# Fitting a nanobody to an EF-hand domain

The surface this nanobody comes to cover, on an EF-hand domain-containing protein, is mostly helical, with neighbouring loops that carry glycine, serine and aspartate. The helices present a mixture of hydrophobic, polar and charged side chains.

Target sequence: MSSVNRKLIQALAETISKQVKHFNKTEVECLIRGFNYLVEQNISKNTAGGLDRGRFRSILHDMFGMTDYMIMDGVFRTFDKDNDGSVSVKEWIEGLSVFLRGTLEEKIKCKLSTLLPDSYT

Starting nanobody: QVQLQESGGGLVQPGGSLRLSCAASGRISSSSFMSWFRQAPGKEREFVATAWLSDGSTFYADSVQGRFTVSRDNAKNTVYLQMNSLKPEDTAVYYCAIYSERSVTEEYAYWGQGTQVTVSS

Predicted starting complex, target first:
Amino acid sequence: MSSVNRKLIQALAETISKQVKHFNKTEVECLIRGFNYLVEQNISKNTAGGLDRGRFRSILHDMFGMTDYMIMDGVFRTFDKDNDGSVSVKEWIEGLSVFLRGTLEEKIKCKLSTLLPDSYT
Amino acid sequence: QVQLQESGGGLVQPGGSLRLSCAASGRISSSSFMSWFRQAPGKEREFVATAWLSDGSTFYADSVQGRFTVSRDNAKNTVYLQMNSLKPEDTAVYYCAIYSERSVTEEYAYWGQGTQVTVSS
Repeated sequence: MSSVNRKLIQALAETISKQVKHFNKTEVECLIRGFNYLVEQNISKNTAGGLDRGRFRSILHDMFGMTDYMIMDGVFRTFDKDNDGSVSVKEWIEGLSVFLRGTLEEKIKCKLSTLLPDSYT
Repeated sequence: QVQLQESGGGLVQPGGSLRLSCAASGRISSSSFMSWFRQAPGKEREFVATAWLSDGSTFYADSVQGRFTVSRDNAKNTVYLQMNSLKPEDTAVYYCAIYSERSVTEEYAYWGQGTQVTVSS
């Protein structure tokens, strides 16, 4: 039996997959479920929700092997487009589309926009 | 902390129109999205439409695409569902729900009580 939550996630995935280039609906469904899991694991539950900078840094460290604090904060800033200190589900998936499946140049630009300017390229 | 009240349901002939309202008490974050669901007798609740409050984008179930339109009046804290060209299969209780873009789970959703729409000749 499908649940309301399952149908909601399917609808969100349909919407977001039309807005990003690099993930299909099924992949976006998985990313939404992953986002919910990561948010639910945040012990410091605040009213804003989302992925705050601390949690986001932990994800970059644990799943992507990043250790440079300045780089991690820079990546966070490229995801957190409205600069409210928390990454929403849409920001998460849009950022991952650039970060994981974009062109090499796009991935380099993402890193450079999160680091000090102009050391590369 | 947010309470929702749907209104505008009723009895209408096939081909007719209704406009549903979902009025929210309390503050709605711009990082929210509002969805409409419906439940026909003996069926599971199904997705109808979503509006993203952050950018105004919308998405509709295939069964209502082109017939239903979601809109919002931010000043009145109200979301509308304009339903045109109504069919008997649109007969259901219609619910609105608000979700945070930062925690896409039923646990953090706010639901209205529903409003009955009946399409019958």

Numbering runs sequentially along each chain and follows no antibody scheme. Every structure and change in binding here is computed, not measured. Each design is built on and compared with the baseline, the best design so far. Substitutions are always in the nanobody.

## T105->A + Y108->F

Both positions lie in CDR3. The starting nanobody cannot be placed reliably on the target, so neither old residue has assignable contacts. The pair probably makes no appreciable difference to predicted binding, and the start remains the baseline. A105 only grazes target E40 and F108 finds no consistent partner, which suggests that neither contributes much.

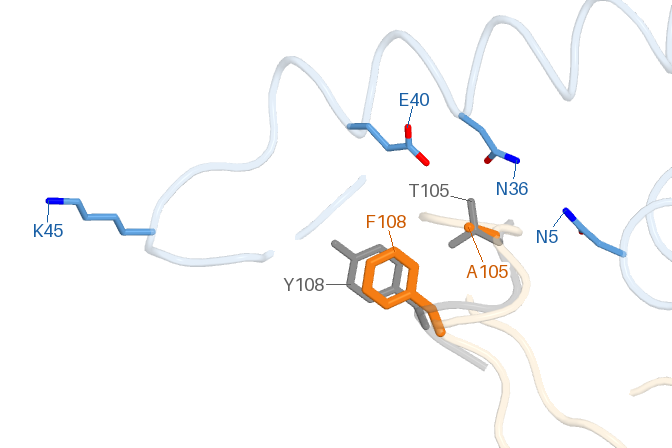
T105->A + Y108->F near target N5, N36, E40 and K45, with old side chains gray, new ones orange and target residues blue. Only one of the repeated predictions is pictured each time, with dashes for its possible hydrogen bonds; the text counts only contacts that most of the models share.

## F33->Y + S57->K + Y99->H + S103->D

These span CDR1 (F33), CDR2 (S57) and CDR3 (Y99, S103), again with no known contacts. Against this target, the set is predicted to be unfavorable. No dependable pose emerges, so the structure cannot explain the loss.

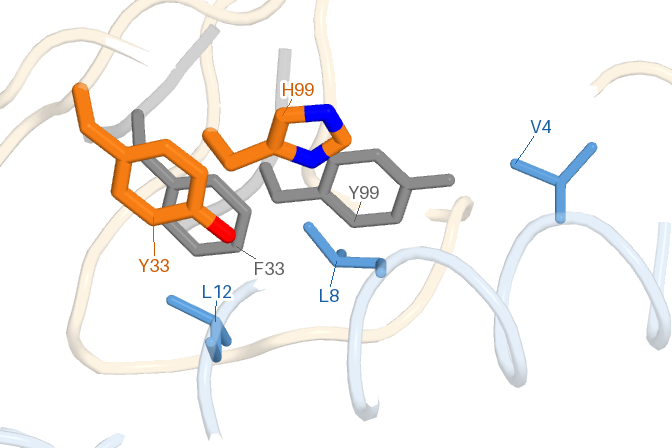
F33->Y + Y99->H beside target V4, L8 and L12.

## D55->G + F59->I

CDR2 gives up a carboxylate and an aromatic ring, neither with a defined partner yet. Computed affinity turns out lower. This design is also unplaced, leaving the cause open.

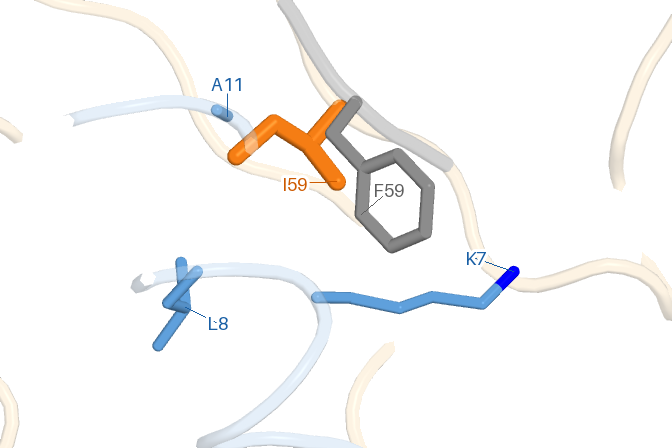
F59->I near target K7, L8 and A11, with the old binder laid onto the new pose.

## E101->P + R102->Y

Adjacent charged residues in CDR3, their contacts unknown, become a proline and an aromatic. By the prediction, this probably impairs binding. With no reliable complex on either side, we cannot tell which substitution is responsible.

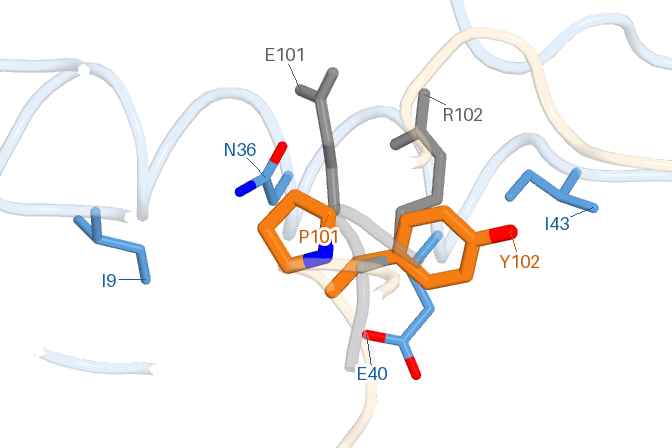
E101->P + R102->Y near target I9, N36, E40 and I43, with the old binder laid onto the new pose.

## S31->R + R102->K

Still on the unplaced starting nanobody, CDR1 gains a positive charge and CDR3 trades one basic residue for another. The modelled effect is favorable, and this becomes the baseline.

There is now a defined pose. R31 forms a salt bridge with target D82. K102 lies against target G49, G50, S86 and S88, pairs with D84, and hydrogen bonds to the backbones of G50 (through its own backbone) and S86. Charge complementarity with the acidic loop is the likely gain, though neither substitution is tested alone.

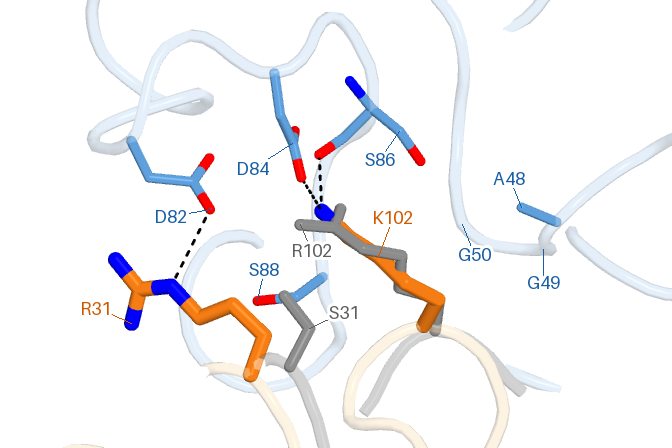
S31->R + R102->K among target A48, G49, G50, D82, D84, S86 and S88.

## S57->N + F59->L

In CDR2, S57 hydrogen bonds to target Q19, while F59 rests on target A11 and E14. Predicted affinity following these substitutions is far lower, and the pose becomes uncertain. Leucine may cover the helix less well than a flat ring, or asparagine may not fit where serine does.

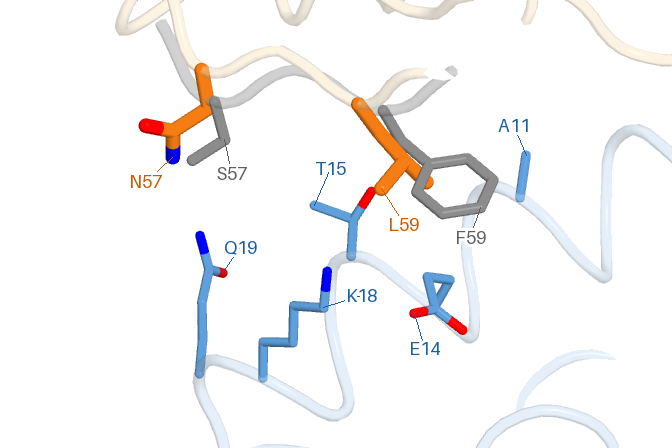
S57->N + F59->L along target A11, E14, T15, K18 and Q19.

## S54->R + D55->Y

Both CDR2 residues face target K90: S54 brushes it and D55 forms a salt bridge. The pair probably impairs binding severely, according to the model. No trustworthy pose remains. Removing an acid and adding an arginine beside that lysine plausibly turns attraction into repulsion.

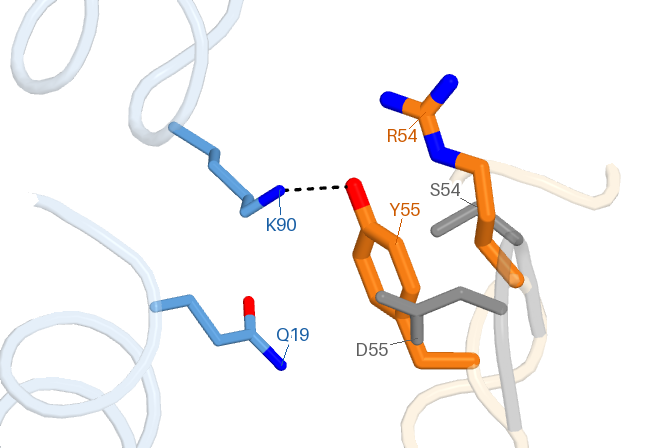
S54->R + D55->Y beside target Q19 and K90.

## F33->H + E106->Q

F33 in CDR1 sits against target L8 and L12, and E106 in CDR3 touches target M1. The computed result is strongly unfavorable, with no settled placement. A polar histidine is presumably a poor partner for leucines, although the lost charge at 106 could contribute.

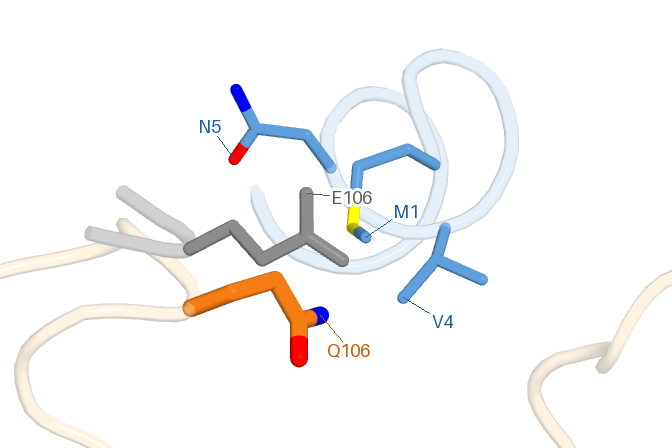
E106->Q near target M1, V4 and N5.

## F33->W + S103->D

The ring on target L8 and L12 is enlarged, and S103 in CDR3, which just reaches target F35 and N36, becomes acidic. Modelled affinity comes out lower, and the new contacts cannot be assigned. Tryptophan may be too bulky, or the aspartate may be repelled by nearby target E40.

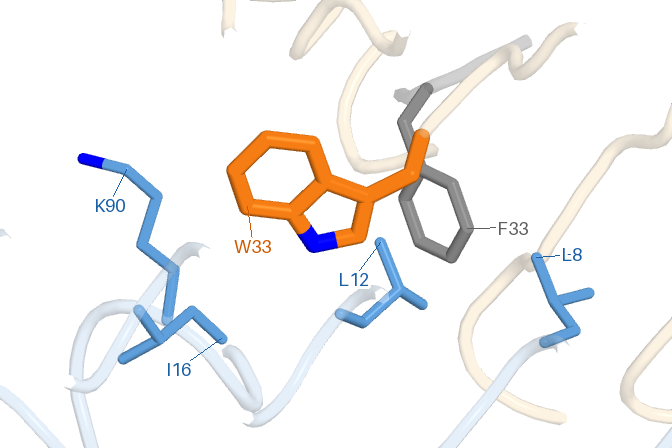
F33->W with target L8, L12, I16 and K90.

## S57->T + E101->V

S57 supplies CDR2's hydrogen bond to target Q19, and E101 in CDR3 bonds backbone to backbone with target V89. Together the substitutions probably weaken predicted binding a great deal. The nanobody no longer docks convincingly. Both new residues branch at the beta carbon, which might disturb the geometry of those bonds.

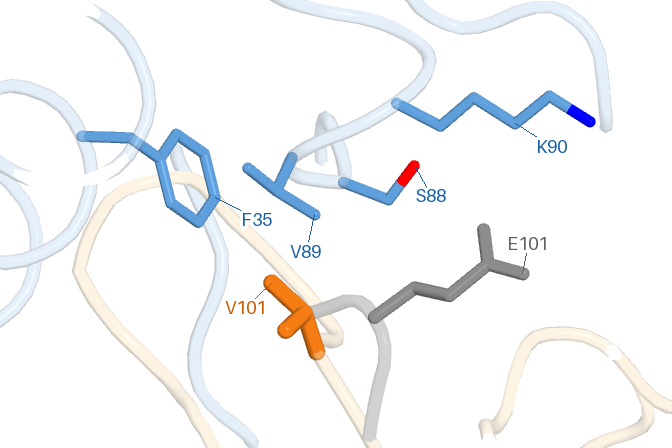
E101->V near target F35, S88, V89 and K90, with the variant laid onto the earlier design's pose.

## S103->R + V104->P

In CDR3, S103 skims target F35 and N36. V104 contacts target L8, L12 and V89, and its backbone bonds to N36. The prediction is strongly favorable, and both substitutions enter the baseline.

R103 reaches target G49, and P104 nestles among target L12, F35, N36 and V89. Nanobody W52 and E107 gain hydrogen bonds to target T15 and N5 respectively, while K102 loses its bond to target S86. Proline may stiffen the loop in a shape that suits this largely hydrophobic patch, but its share cannot be separated from arginine's.

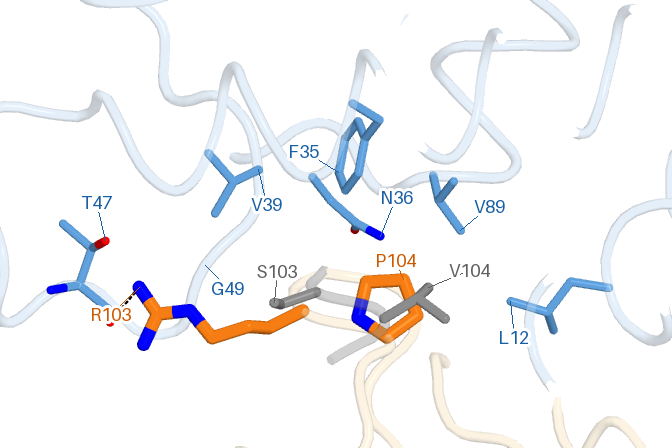
S103->R + V104->P among target L12, F35, N36, V39, G49 and V89.

## W52->D + Y99->I + E101->P + E106->V

W52 in CDR2 covers target L12, T15, I16 and K90 and bonds to T15. In CDR3, Y99 touches target L8, E101 makes the backbone bond to target V89, and E106 engages target S2, V4 and N5. Predicted affinity turns out higher, and all four are carried forward.

D52 forms a salt bridge with target K90, I99 keeps the L8 contact, and P101 keeps the V89 bond, for which proline can offer its carbonyl. V106 lies against target N5 and retains the backbone bond there. The new charge pair and a stiffer loop may outweigh the losses, which include nanobody R31's salt bridge to target E91 and the packing of F33 and R45 against target L8 and V4 respectively. E101->P also appeared in an earlier losing pair, so a combination's result need not apply to each member.

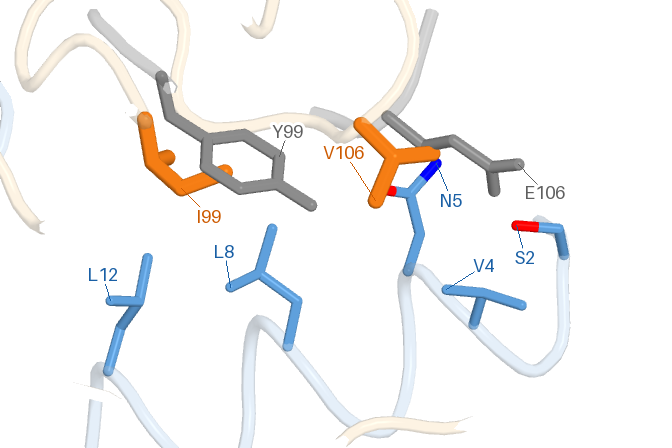
Y99->I + E106->V near target S2, V4, N5, L8 and L12.

## F33->M + P101->G + R103->Y + E107->D

F33 in CDR1 now rests on target L12. In CDR3, P101 bonds to target V89, R103 touches target V39 and G49 and pairs with E40, and E107 bonds to target N5. This set probably does heavy damage to computed binding.

The pose shifts, rearranging contacts at nanobody R31, D55 and F59. M33 scarcely reaches target L12, G101 has no lasting contact, and Y103 replaces the E40 salt bridge with a hydrogen bond; D107 still bonds to N5. A more flexible loop and weaker anchoring could together account for the drop.

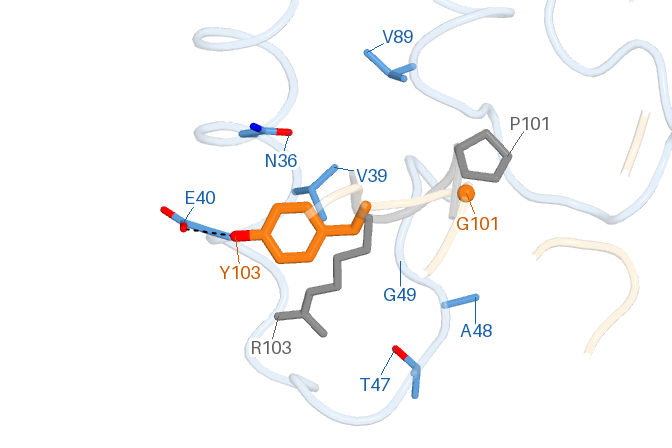
P101->G + R103->Y near target N36, V39, E40, G49 and V89.

## P104->I + T105->H

In CDR3, P104 fits against target F35, N36 and V89, while T105 lightly touches target N5, L8 and N36. The pair is predicted to be unfavorable. I104 contacts target L12, I32 and V89 and makes a backbone bond to N36, but misses F35; H105 leans on target N5. Nanobody R103 loses packing and E107 its hydrogen bond, suggesting that the loop sits less well.

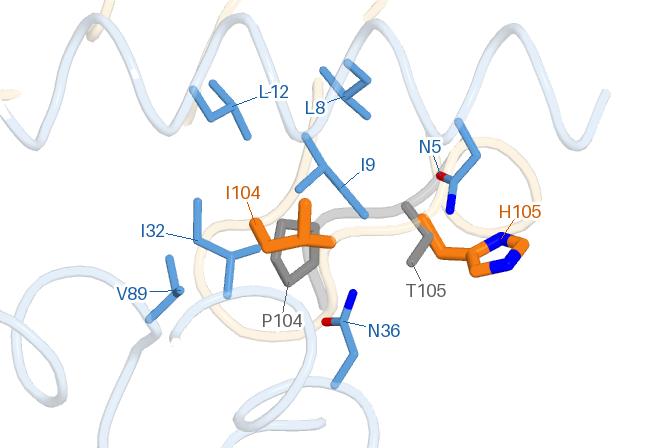
P104->I + T105->H among target N5, L8, L12, I32, N36 and V89.

## M34->V + Y108->G

M34 in CDR1 has no persistent target contact, and Y108 in CDR3 only grazes target E40. Computed affinity turns out higher, giving a new baseline.

Neither new residue holds a contact, so the effect is presumably indirect. Nanobody T50, P101 and R103 gain packing against target A11, S88 and I43 respectively, while R103 leaves V39 and G49 and E107 loses its bond to N5. This exchange does not clearly explain the gain.

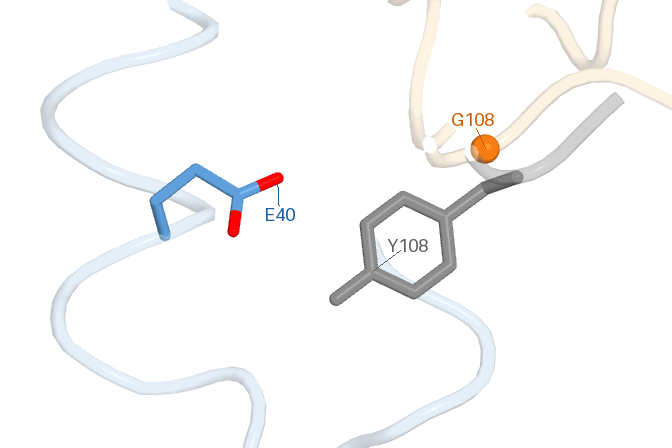
Y108->G beside target E40.

## P104->K + V106->M

In CDR3, P104 contacts target F35, N36 and V89, and V106 contacts target V4 and N5; their backbones bond to N36 and N5 respectively. The substitutions probably reduce modelled binding sharply, and no credible pose survives. Placing a charge on the hydrophobic patch at 104 is a likely cost, though the longer methionine may add to it.

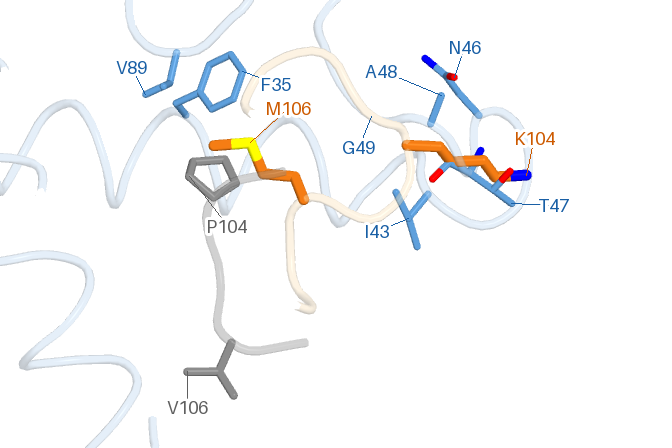
P104->K + V106->M near target F35, I43, G49 and V89, with the variant laid onto the earlier design's pose.

## D52->N + F59->K + P104->W + T105->I

In CDR2, D52 pairs with target K90 and F59 covers target A11 and E14. In CDR3, P104 sits on target F35, N36 and V89, with T105 also against N36. The predicted effect is strongly unfavorable, and the placement becomes unreliable. A neutralized salt bridge, a lost aromatic contact and crowding in CDR3 are all plausible causes.

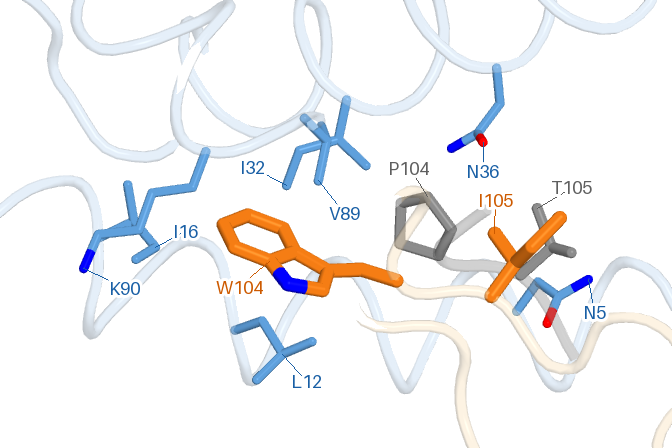
P104->W + T105->I among target N5, L12, I16, I32, N36, V89 and K90.

## The final design and what the predictions favor

The best design carries S31->R + M34->V + W52->D + Y99->I + E101->P + R102->K + S103->R + V104->P + E106->V + Y108->G. It is predicted to bind far better than the start, with a confidently modelled interface.

Final sequence: QVQLQESGGGLVQPGGSLRLSCAASGRISSRSFVSWFRQAPGKEREFVATADLSDGSTFYADSVQGRFTVSRDNAKNTVYLQMNSLKPEDTAVYYCAIISPKRPTVEGAYWGQGTQVTVSS

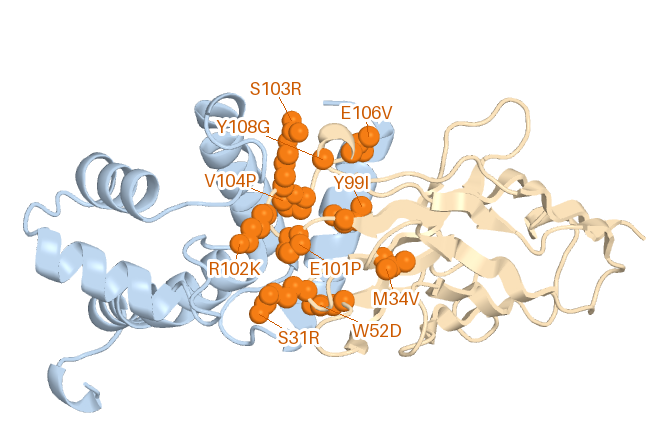
The final complex, with the target pale blue, the nanobody pale orange and side chains that differ from the start as orange spheres.

The predictions favor hydrophobic cover along the target's N-terminal helix. Nanobody F33 meets target L12 and I16, F59 meets A11 and E14, I99 meets L8, and V106 meets V4 and N5. The framework takes part too, with F37, F47 and W111 between them covering target V4, L8 and A11.

Around this, they favor matched charges: basic side chains at nanobody 31, 102 and 103 for target D82, D84 and E40 respectively, and acidic ones at 52 and 55 for target K90. In CDR3, compact prolines at 101 and 104 suit the surface while accepting hydrogen bonds from target V89 and N36.

What to avoid is less certain, because every substitution comes in company. Still, predicted binding falls in every design that replaces F33, D55, S57 or F59, puts aspartate at 103, or exchanges P104 for something larger or charged. The predictions favor leaving those residues in place and keeping 103 basic.